The target is the very short patch repair endonuclease from Verrucomicrobiota, possibly just one domain of it.

Target sequence: MADIYDRAKRSQIMSAIKGRGNLSTEERLRKLLVKNGISGWRRHLHSLPGKPDFTFPKQRVCIFVHGCFWHGCPHCYKPPKTNKRFWREKIAYNKKKDRRDARQLRERGYSVLTVWECKLRNEDAIARRIKRFVSL

Starting minibinder sequence: MSYDEILEELLEMVEAAIEVNPGSPFSPELEFFLEELKELTRLYKSGMPLGEFNSLLEDFAERFFPFLDYIEEEQR

Predicted starting complex, target first:
Amino acid sequence: MADIYDRAKRSQIMSAIKGRGNLSTEERLRKLLVKNGISGWRRHLHSLPGKPDFTFPKQRVCIFVHGCFWHGCPHCYKPPKTNKRFWREKIAYNKKKDRRDARQLRERGYSVLTVWECKLRNEDAIARRIKRFVSL
Amino acid sequence: MSYDEILEELLEMVEAAIEVNPGSPFSPELEFFLEELKELTRLYKSGMPLGEFNSLLEDFAERFFPFLDYIEEEQR
Repeated sequence: MADIYDRAKRSQIMSAIKGRGNLSTEERLRKLLVKNGISGWRRHLHSLPGKPDFTFPKQRVCIFVHGCFWHGCPHCYKPPKTNKRFWREKIAYNKKKDRRDARQLRERGYSVLTVWECKLRNEDAIARRIKRFVSL
Repeated sequence: MSYDEILEELLEMVEAAIEVNPGSPFSPELEFFLEELKELTRLYKSGMPLGEFNSLLEDFAERFFPFLDYIEEEQR
């Protein structure tokens, strides 16, 4: 019987996935920030609710980079054609968690900005939006 | 490892976990992981942008592998 607890295999899989992290929407936004001279941010400040992808401590701004499918993008989300109830409930749960995390951050004095993957195609617009939000 | 290989290995793990835990308290969550993995496979094959797919796959693995640890601890 296959050993479902094979930790070496799980590590191999996770390493392969993380090695491709440069393809993530988070990495796309990081490159955009650097290219546009936007500084003062830290990544993955784990002490904050929801573990924001980017945080500007001086300006008290948190940025979440959301994949359009997983977080149910209001602009372009299209539900899968099969298992509609399963995905509806999964996406609804994710949205509820996103709202809770944003609320907790705002209670701590942070402004919360969501950047959707579909909007990353227009780098100039996103850069201007971020600069305005962090008062640059 | 290719994404096809990763998906196949994960499928084998989920199916094996279901097989060795029939009717257990873990069965509903294991079935949930199986359905999620099937949908991830469909998204991959439908041409989802690889950056977004990779993020979904990472999120899956980060929830699934600790769940397997939890099952193992409860069975000791």

Nothing here was measured: every structure and outcome came from computational prediction.

Round 1 made two edits to the binder, E to A at position 9 and E to R at position 35. E9, in the first helix, had rested against target K9, while E35, in the second, had hydrogen-bonded to target N83. Predicted affinity was about the same, and the starting design remained the parent. A9 only grazed target I13, and R35 lay against target F86. Either the original contacts mattered little or the new ones made up for them.

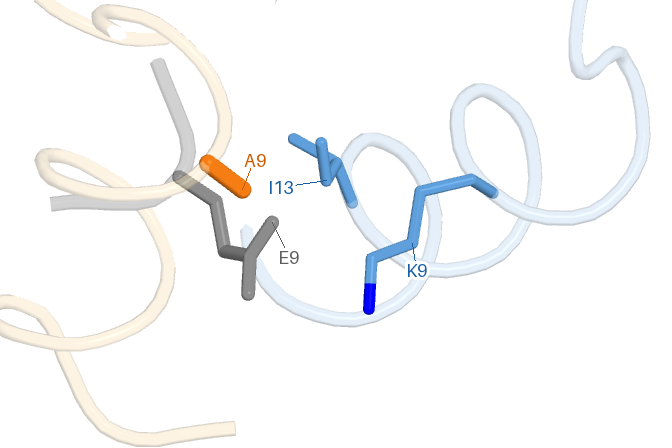
E to A at position 9 is shown near target K9 and I13, with the old side chain gray, the new one orange and target residues blue. Dashes in these pictures mark polar contacts in a single prediction; the discussion ignores those that don't recur across predictions.

Round 2 changed E to M at position 36, L to I at position 43 and L to S at position 57. In the second helix, E36 had touched target F86 and formed a salt bridge with target K90, and L43 had met target F69. L57, in the third helix, had leaned on target I17. The variant ranked worse and was dropped. Its placement on the target was uncertain. Losing a charge pair, reshaping one hydrophobic contact and making another polar could each have contributed.

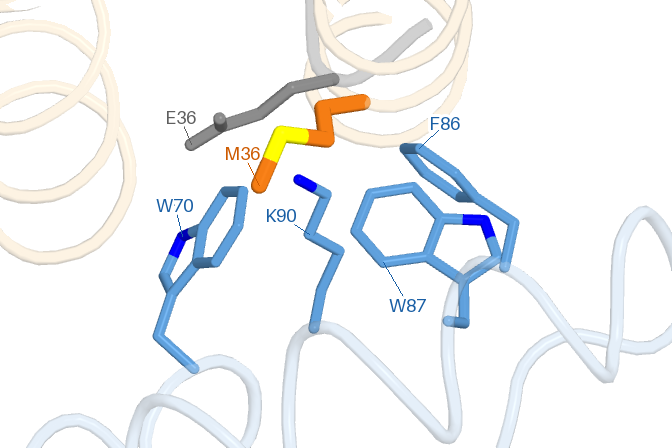
E to M at position 36 is shown with target W70, F86, W87 and K90.

Round 3 combined M to F at position 1, D to E at position 59 and R to Q at position 63. M1 had touched target Q12 and I13, with a backbone hydrogen bond to R20. In the third helix, D59 had lain against target W70, and R63 had sat near the like charge of target K90. The set was predicted to be harmless, without displacing the parent. F1 added contacts with target K9 and A16, E59 hydrogen-bonded to target W70 and H71, and Q63 hydrogen-bonded to target K90. However, binder L43 and M48 lost touch with target F69, which may have offset those gains.

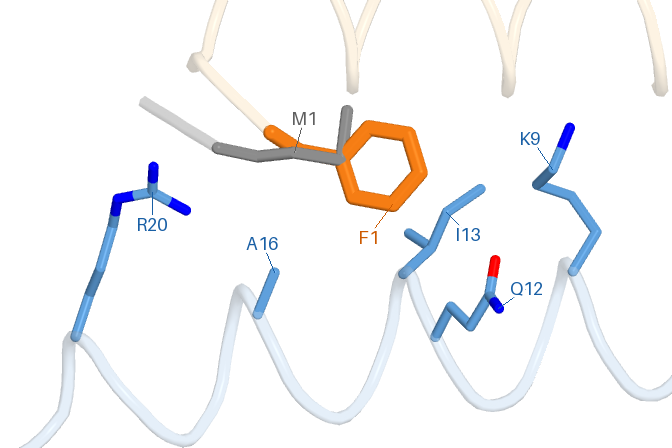
M to F at position 1 is shown with target K9, Q12, I13, A16 and R20.

Round 4 tried A to K at position 61, where the third helix lightly brushed target M14 and I17. The predicted effect was negative, so alanine stayed. The variant could not be placed reliably, but a long, charged side chain probably fitted poorly beside these hydrophobic residues.

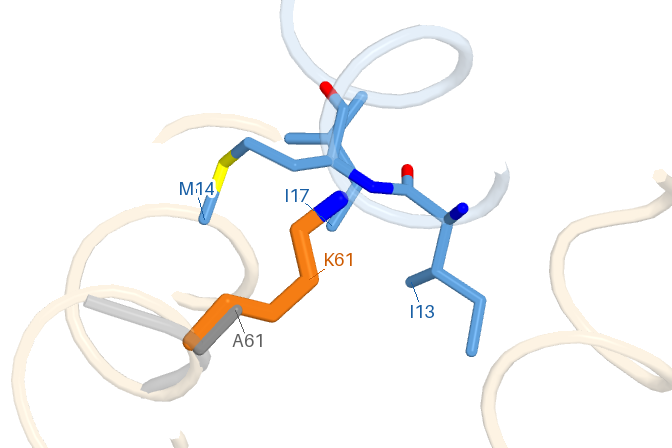
A to K at position 61 is shown with target I13, M14 and I17, the variant overlaid on the parent's pose.

Round 5 introduced S to E at position 46, a second-helix residue with no lasting target contact. The ranking hardly moved, and the parent was retained. E46 found no steady partner either, which would explain the indifference, although binder N54 no longer rested against target R20.

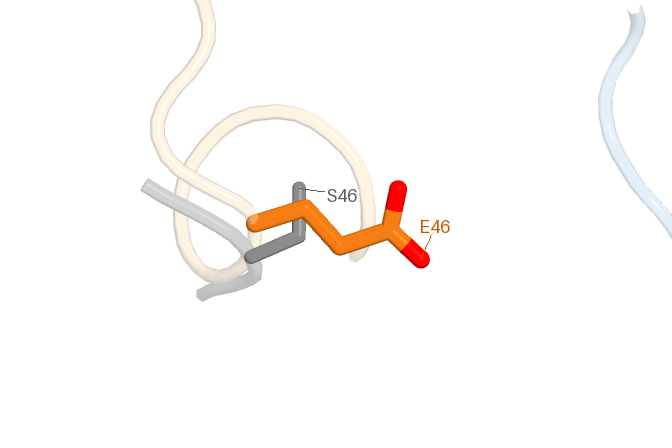
S to E at position 46 is shown, with no target residue near enough to draw.

Round 6 changed L to F at position 57, the leucine beside target I17. Predicted affinity was lower, and the edit was discarded. No dependable pose emerged. Since phenylalanine is also hydrophobic, its larger, rigid ring was the likely difficulty. Together with the serine variant of round 2, this suggested a site suited to a medium-sized aliphatic side chain.

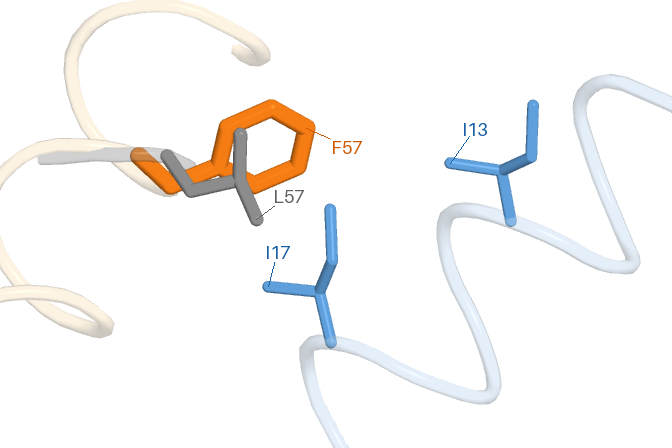
L to F at position 57 is shown with target I13 and I17, the variant overlaid on the parent's pose.

Round 7 tested S to D at position 55, a third-helix residue that had not consistently reached the target. The predicted effect was neutral, leaving the parent in place. D55 merely skimmed target S24 and T25, apparently too lightly to matter.

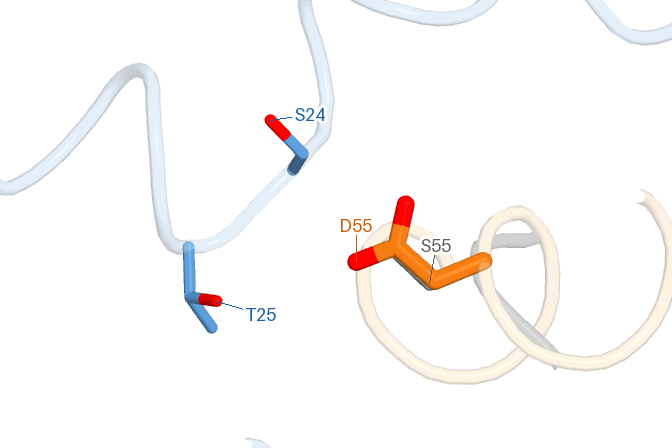
S to D at position 55 is shown with target S24 and T25.

Round 8 brought together A to M at position 16, E to L at position 35 and R to Y at position 63. A16, in the first helix, had touched target I4, E35 had bonded to target N83, and R63 had been close to target K90. The variant ranked about level with the parent and was not adopted. Its binding arrangement was uncertain, so the tie was weak evidence that these larger or more hydrophobic residues were tolerated.

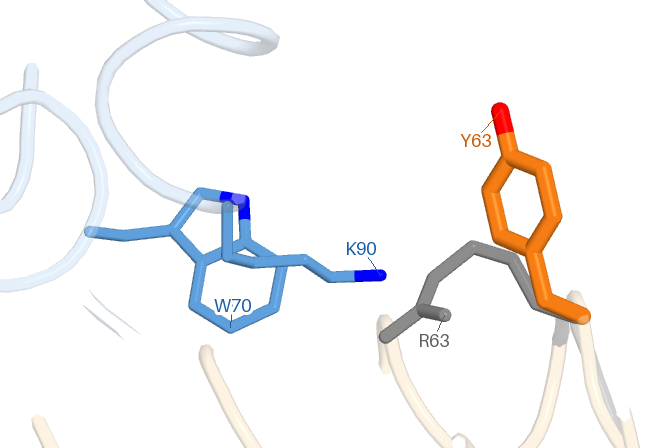
R to Y at position 63 is shown with target W70 and K90, the variant overlaid on the parent's pose.

Round 9 paired M to A at position 1 with E to F at position 62. The side chain of M1 had covered target Q12 and I13. E62, in the third helix, had touched target M14 and formed a salt bridge with K18. The pair was predicted to be harmful and was set aside. Without a trustworthy pose, both the shortened terminal side chain and the missing negative charge remained plausible causes.

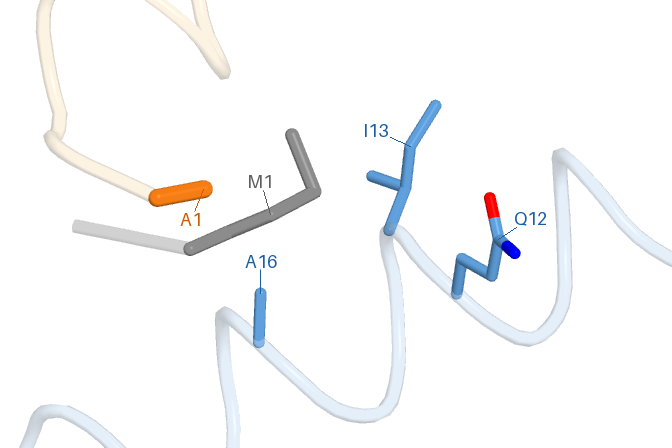
M to A at position 1 is shown with target Q12, I13 and A16.

Round 10 changed Y to G at position 3, L to N at position 10 and L to Q at position 43. Y3 and L10, in the first helix, had rested on target R20 and I13 respectively, and L43 on target F69. This design ranked lower, and the parent stood. The model could not settle on a placement. All three edits removed nonpolar surface, and glycine can also loosen a helix, so no single culprit could be identified.

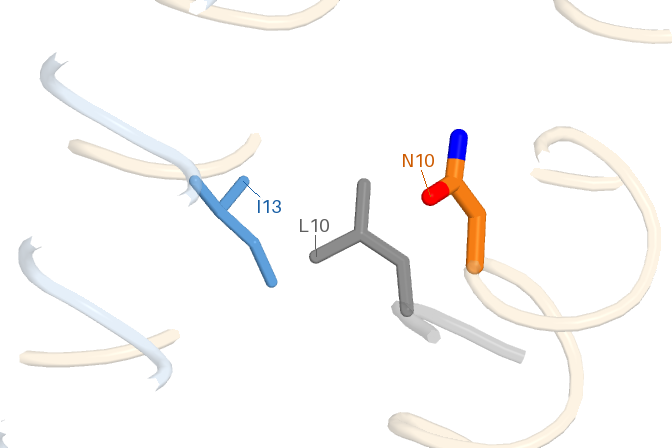
L to N at position 10 is shown with target I13, the variant overlaid on the parent's pose.

Round 11 made the edits E to A at position 39, R to G at position 42 and N to Y at position 54. In the second helix, E39 and R42 had both hydrogen-bonded to target T82, and E39 had also bonded to and lain against target W87. N54, in the third helix, had bonded to the backbone of target I17 and touched R20. Predicted affinity was higher, and this variant became the parent. A39 nestled against target N83, F86 and W87, G42 scarcely met T82, and Y54 spread across target I17, R20, G21 and S24. Removing two long, charged side chains may have let the second helix sit more snugly on the aromatic patch, though the tyrosine could also have contributed.

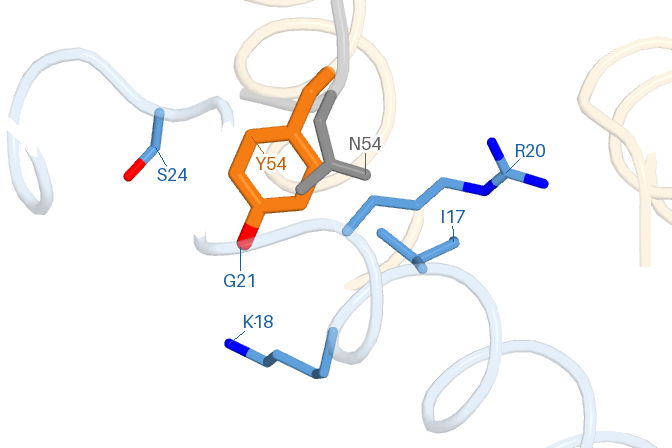
N to Y at position 54 is shown with target I17, K18, R20, G21 and S24.

Round 12 tried E to L at position 36 and E to L at position 52. In the new parent, E36 touched target F86. E52, in the third helix, lay against target F69 and hydrogen-bonded to its backbone, despite the nearby like charge of target E117. The variant ranked far worse and was abandoned. No reliable pose was available. A leucine side chain cannot accept a hydrogen bond, so losing that anchor may have outweighed any relief from repulsion, but position 36 could share the blame.

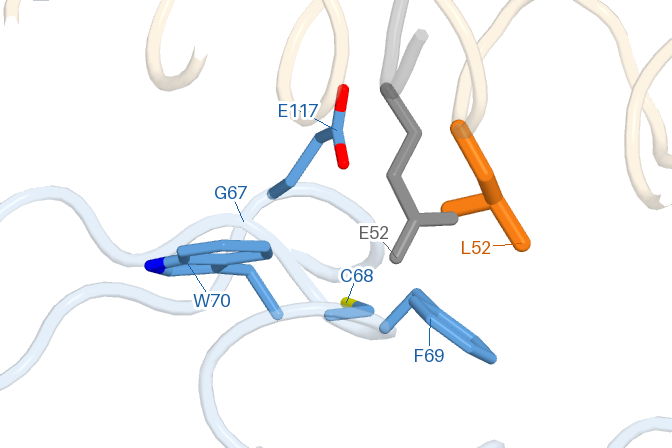
E to L at position 52 is shown with target G67, C68, F69, W70 and E117.

Round 13 changed A to V at position 39, E to D at position 52 and D to E at position 69. A39 had fitted against target N83, F86 and W87, E52 had reached the target F69 backbone, and D69, in the third helix, had formed salt bridges with target R7 and R10. Predicted affinity was much lower, so none of the edits was kept. The placement was again doubtful. Valine might have crowded the aromatic patch, or aspartate might have fallen short of the backbone. The latter would fit round 12, which also removed E52.

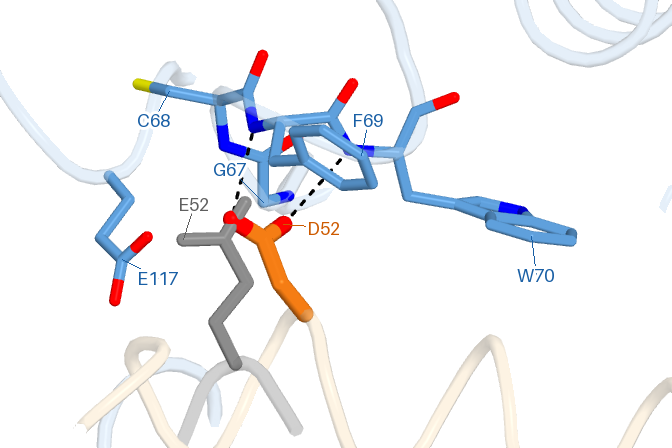
E to D at position 52 is shown with target G67, C68, F69, W70 and E117.

Round 14 combined Y to N at position 54, restoring the original residue, with L to M at position 56. Y54 had covered target I17, R20, G21 and S24, while L56, in the third helix, had touched target F69 and W70. The pair was predicted to be helpful and gave a new parent. N54 hydrogen-bonded to the backbone of target I17 and R20, and M56 reached target W87 as well as F69 and W70. Flexible methionine plausibly suited this aromatic cluster, though the two edits were not separated. Evidently the design did not depend on the tyrosine.

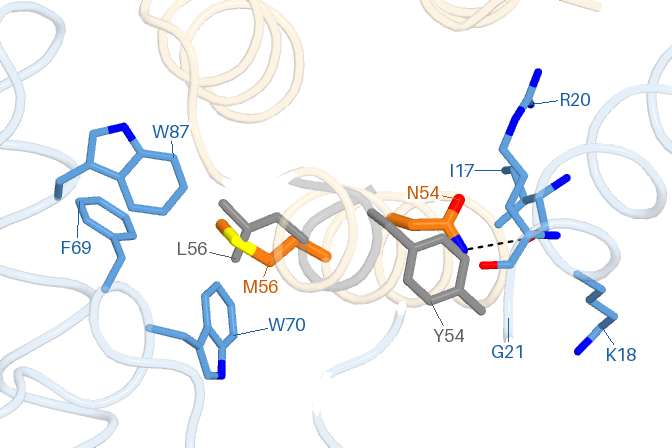
Y to N at position 54 and L to M at position 56 are shown with target I17, K18, R20, G21, F69, W70 and W87.

Round 15 introduced E to D at position 9, L to F at position 43 and Q to Y at position 75. E9 had touched target K9, L43 had met target F69 and W87, and Q75, near the binder's end, had hydrogen-bonded to target Y5. The predicted effect was strongly negative, and the parent was kept. D9 gained a salt bridge with target K9 and F43 additionally reached target P80, while Y75 had no steady partner. Elsewhere, binder I6, E35 and A39 lost contact with target I17, F86 and N83 respectively. The bulky F43 may have shifted the binder, although the contacts did not clearly explain so large a drop.

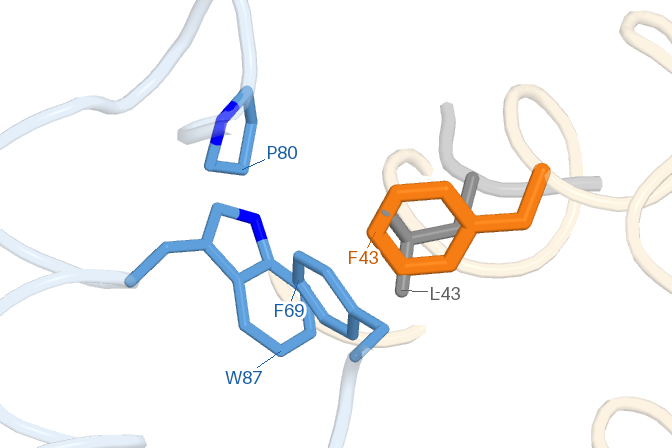
L to F at position 43 is shown with target F69, P80 and W87.

Round 16 tested D to E at position 69 and Q to S at position 75. D69 had paired with target R7 and R10, and Q75 with target Y5. Predicted affinity was essentially unchanged, and neither edit was carried forward. E69 held on to R7, binder E72 picked up R10, and S75 made no lasting contact. The acidic residues seemed able to trade partners. The result also made position 69 a less likely cause of the drop in round 13, and the lost Y5 bond a less likely cause in round 15.

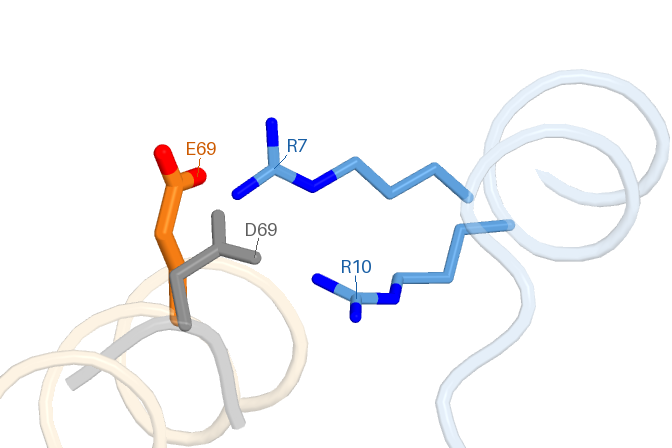
D to E at position 69 is shown with target R7 and R10.

Round 17 returned to S to E at position 46, where serine still had no steady target contact. The variant ranked better and replaced the parent. E46 lay against target P80 and K81, hydrogen-bonding to the backbone of K81 and T82 and to the T82 side chain. The same edit had been neutral in round 5, when binder E39 and R42 engaged T82. Their replacement may have opened this loop to the glutamate, though the parents also differed at position 56.

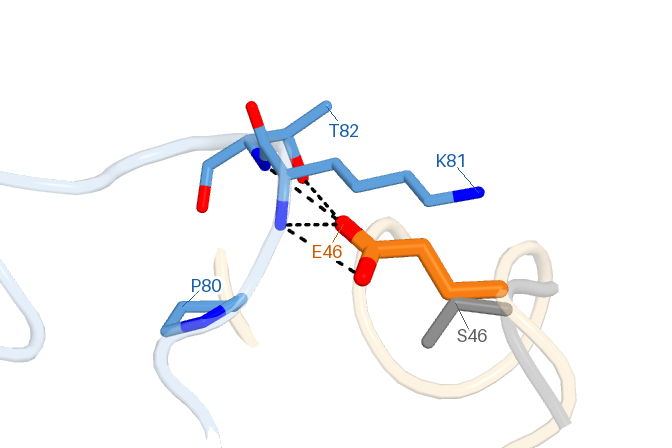
S to E at position 46 is shown with target P80, K81 and T82.

The round 17 design was the best overall, ranking far better than the start with a confidently predicted interface. It carried E to A at position 39, R to G at position 42, S to E at position 46 and L to M at position 56.

Final sequence: MSYDEILEELLEMVEAAIEVNPGSPFSPELEFFLEELKALTGLYKEGMPLGEFNSMLEDFAERFFPFLDYIEEEQR

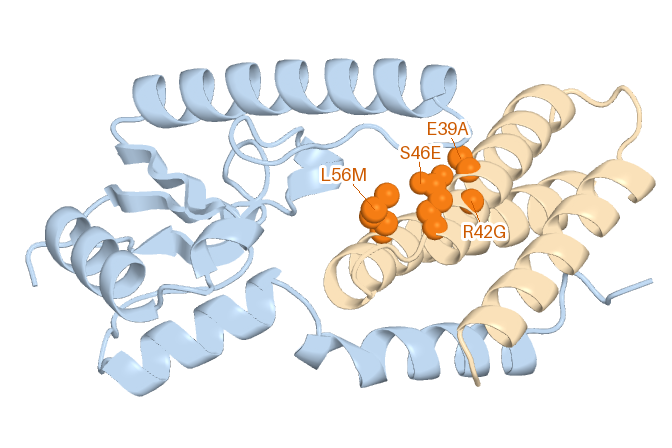
The final complex is shown with the target pale blue, the binder pale orange and the side chains that differ from the start as orange spheres.

For this target, the predictions favor a close fit to two hydrophobic surfaces. Against target F69, W70, F86 and W87, they favor a small residue at binder position 39, leucine at 43 and methionine at 56. Against target I13, M14 and I17, the best design retained binder I6, L10, L57 and F65, with a small alanine at 61. Around these surfaces, the predictions favor polar side chains that can reach the target backbone: E52 for the F69 loop, N54 for I17, and E46 for K81 and T82, the last in a design with A39 and G42. Acidic residues at binder positions 58, 62, 69 and 72 complemented target K18, R7 and R10.

The clearest things to avoid are an aromatic ring at position 57 and lysine at 61. Combined edits also argue, less directly, against replacing E52, altering L43 or stripping nonpolar contacts from the first helix. Extra contacts alone did not ensure higher predicted affinity, and a neutral edit could be worth revisiting once its neighbors had changed.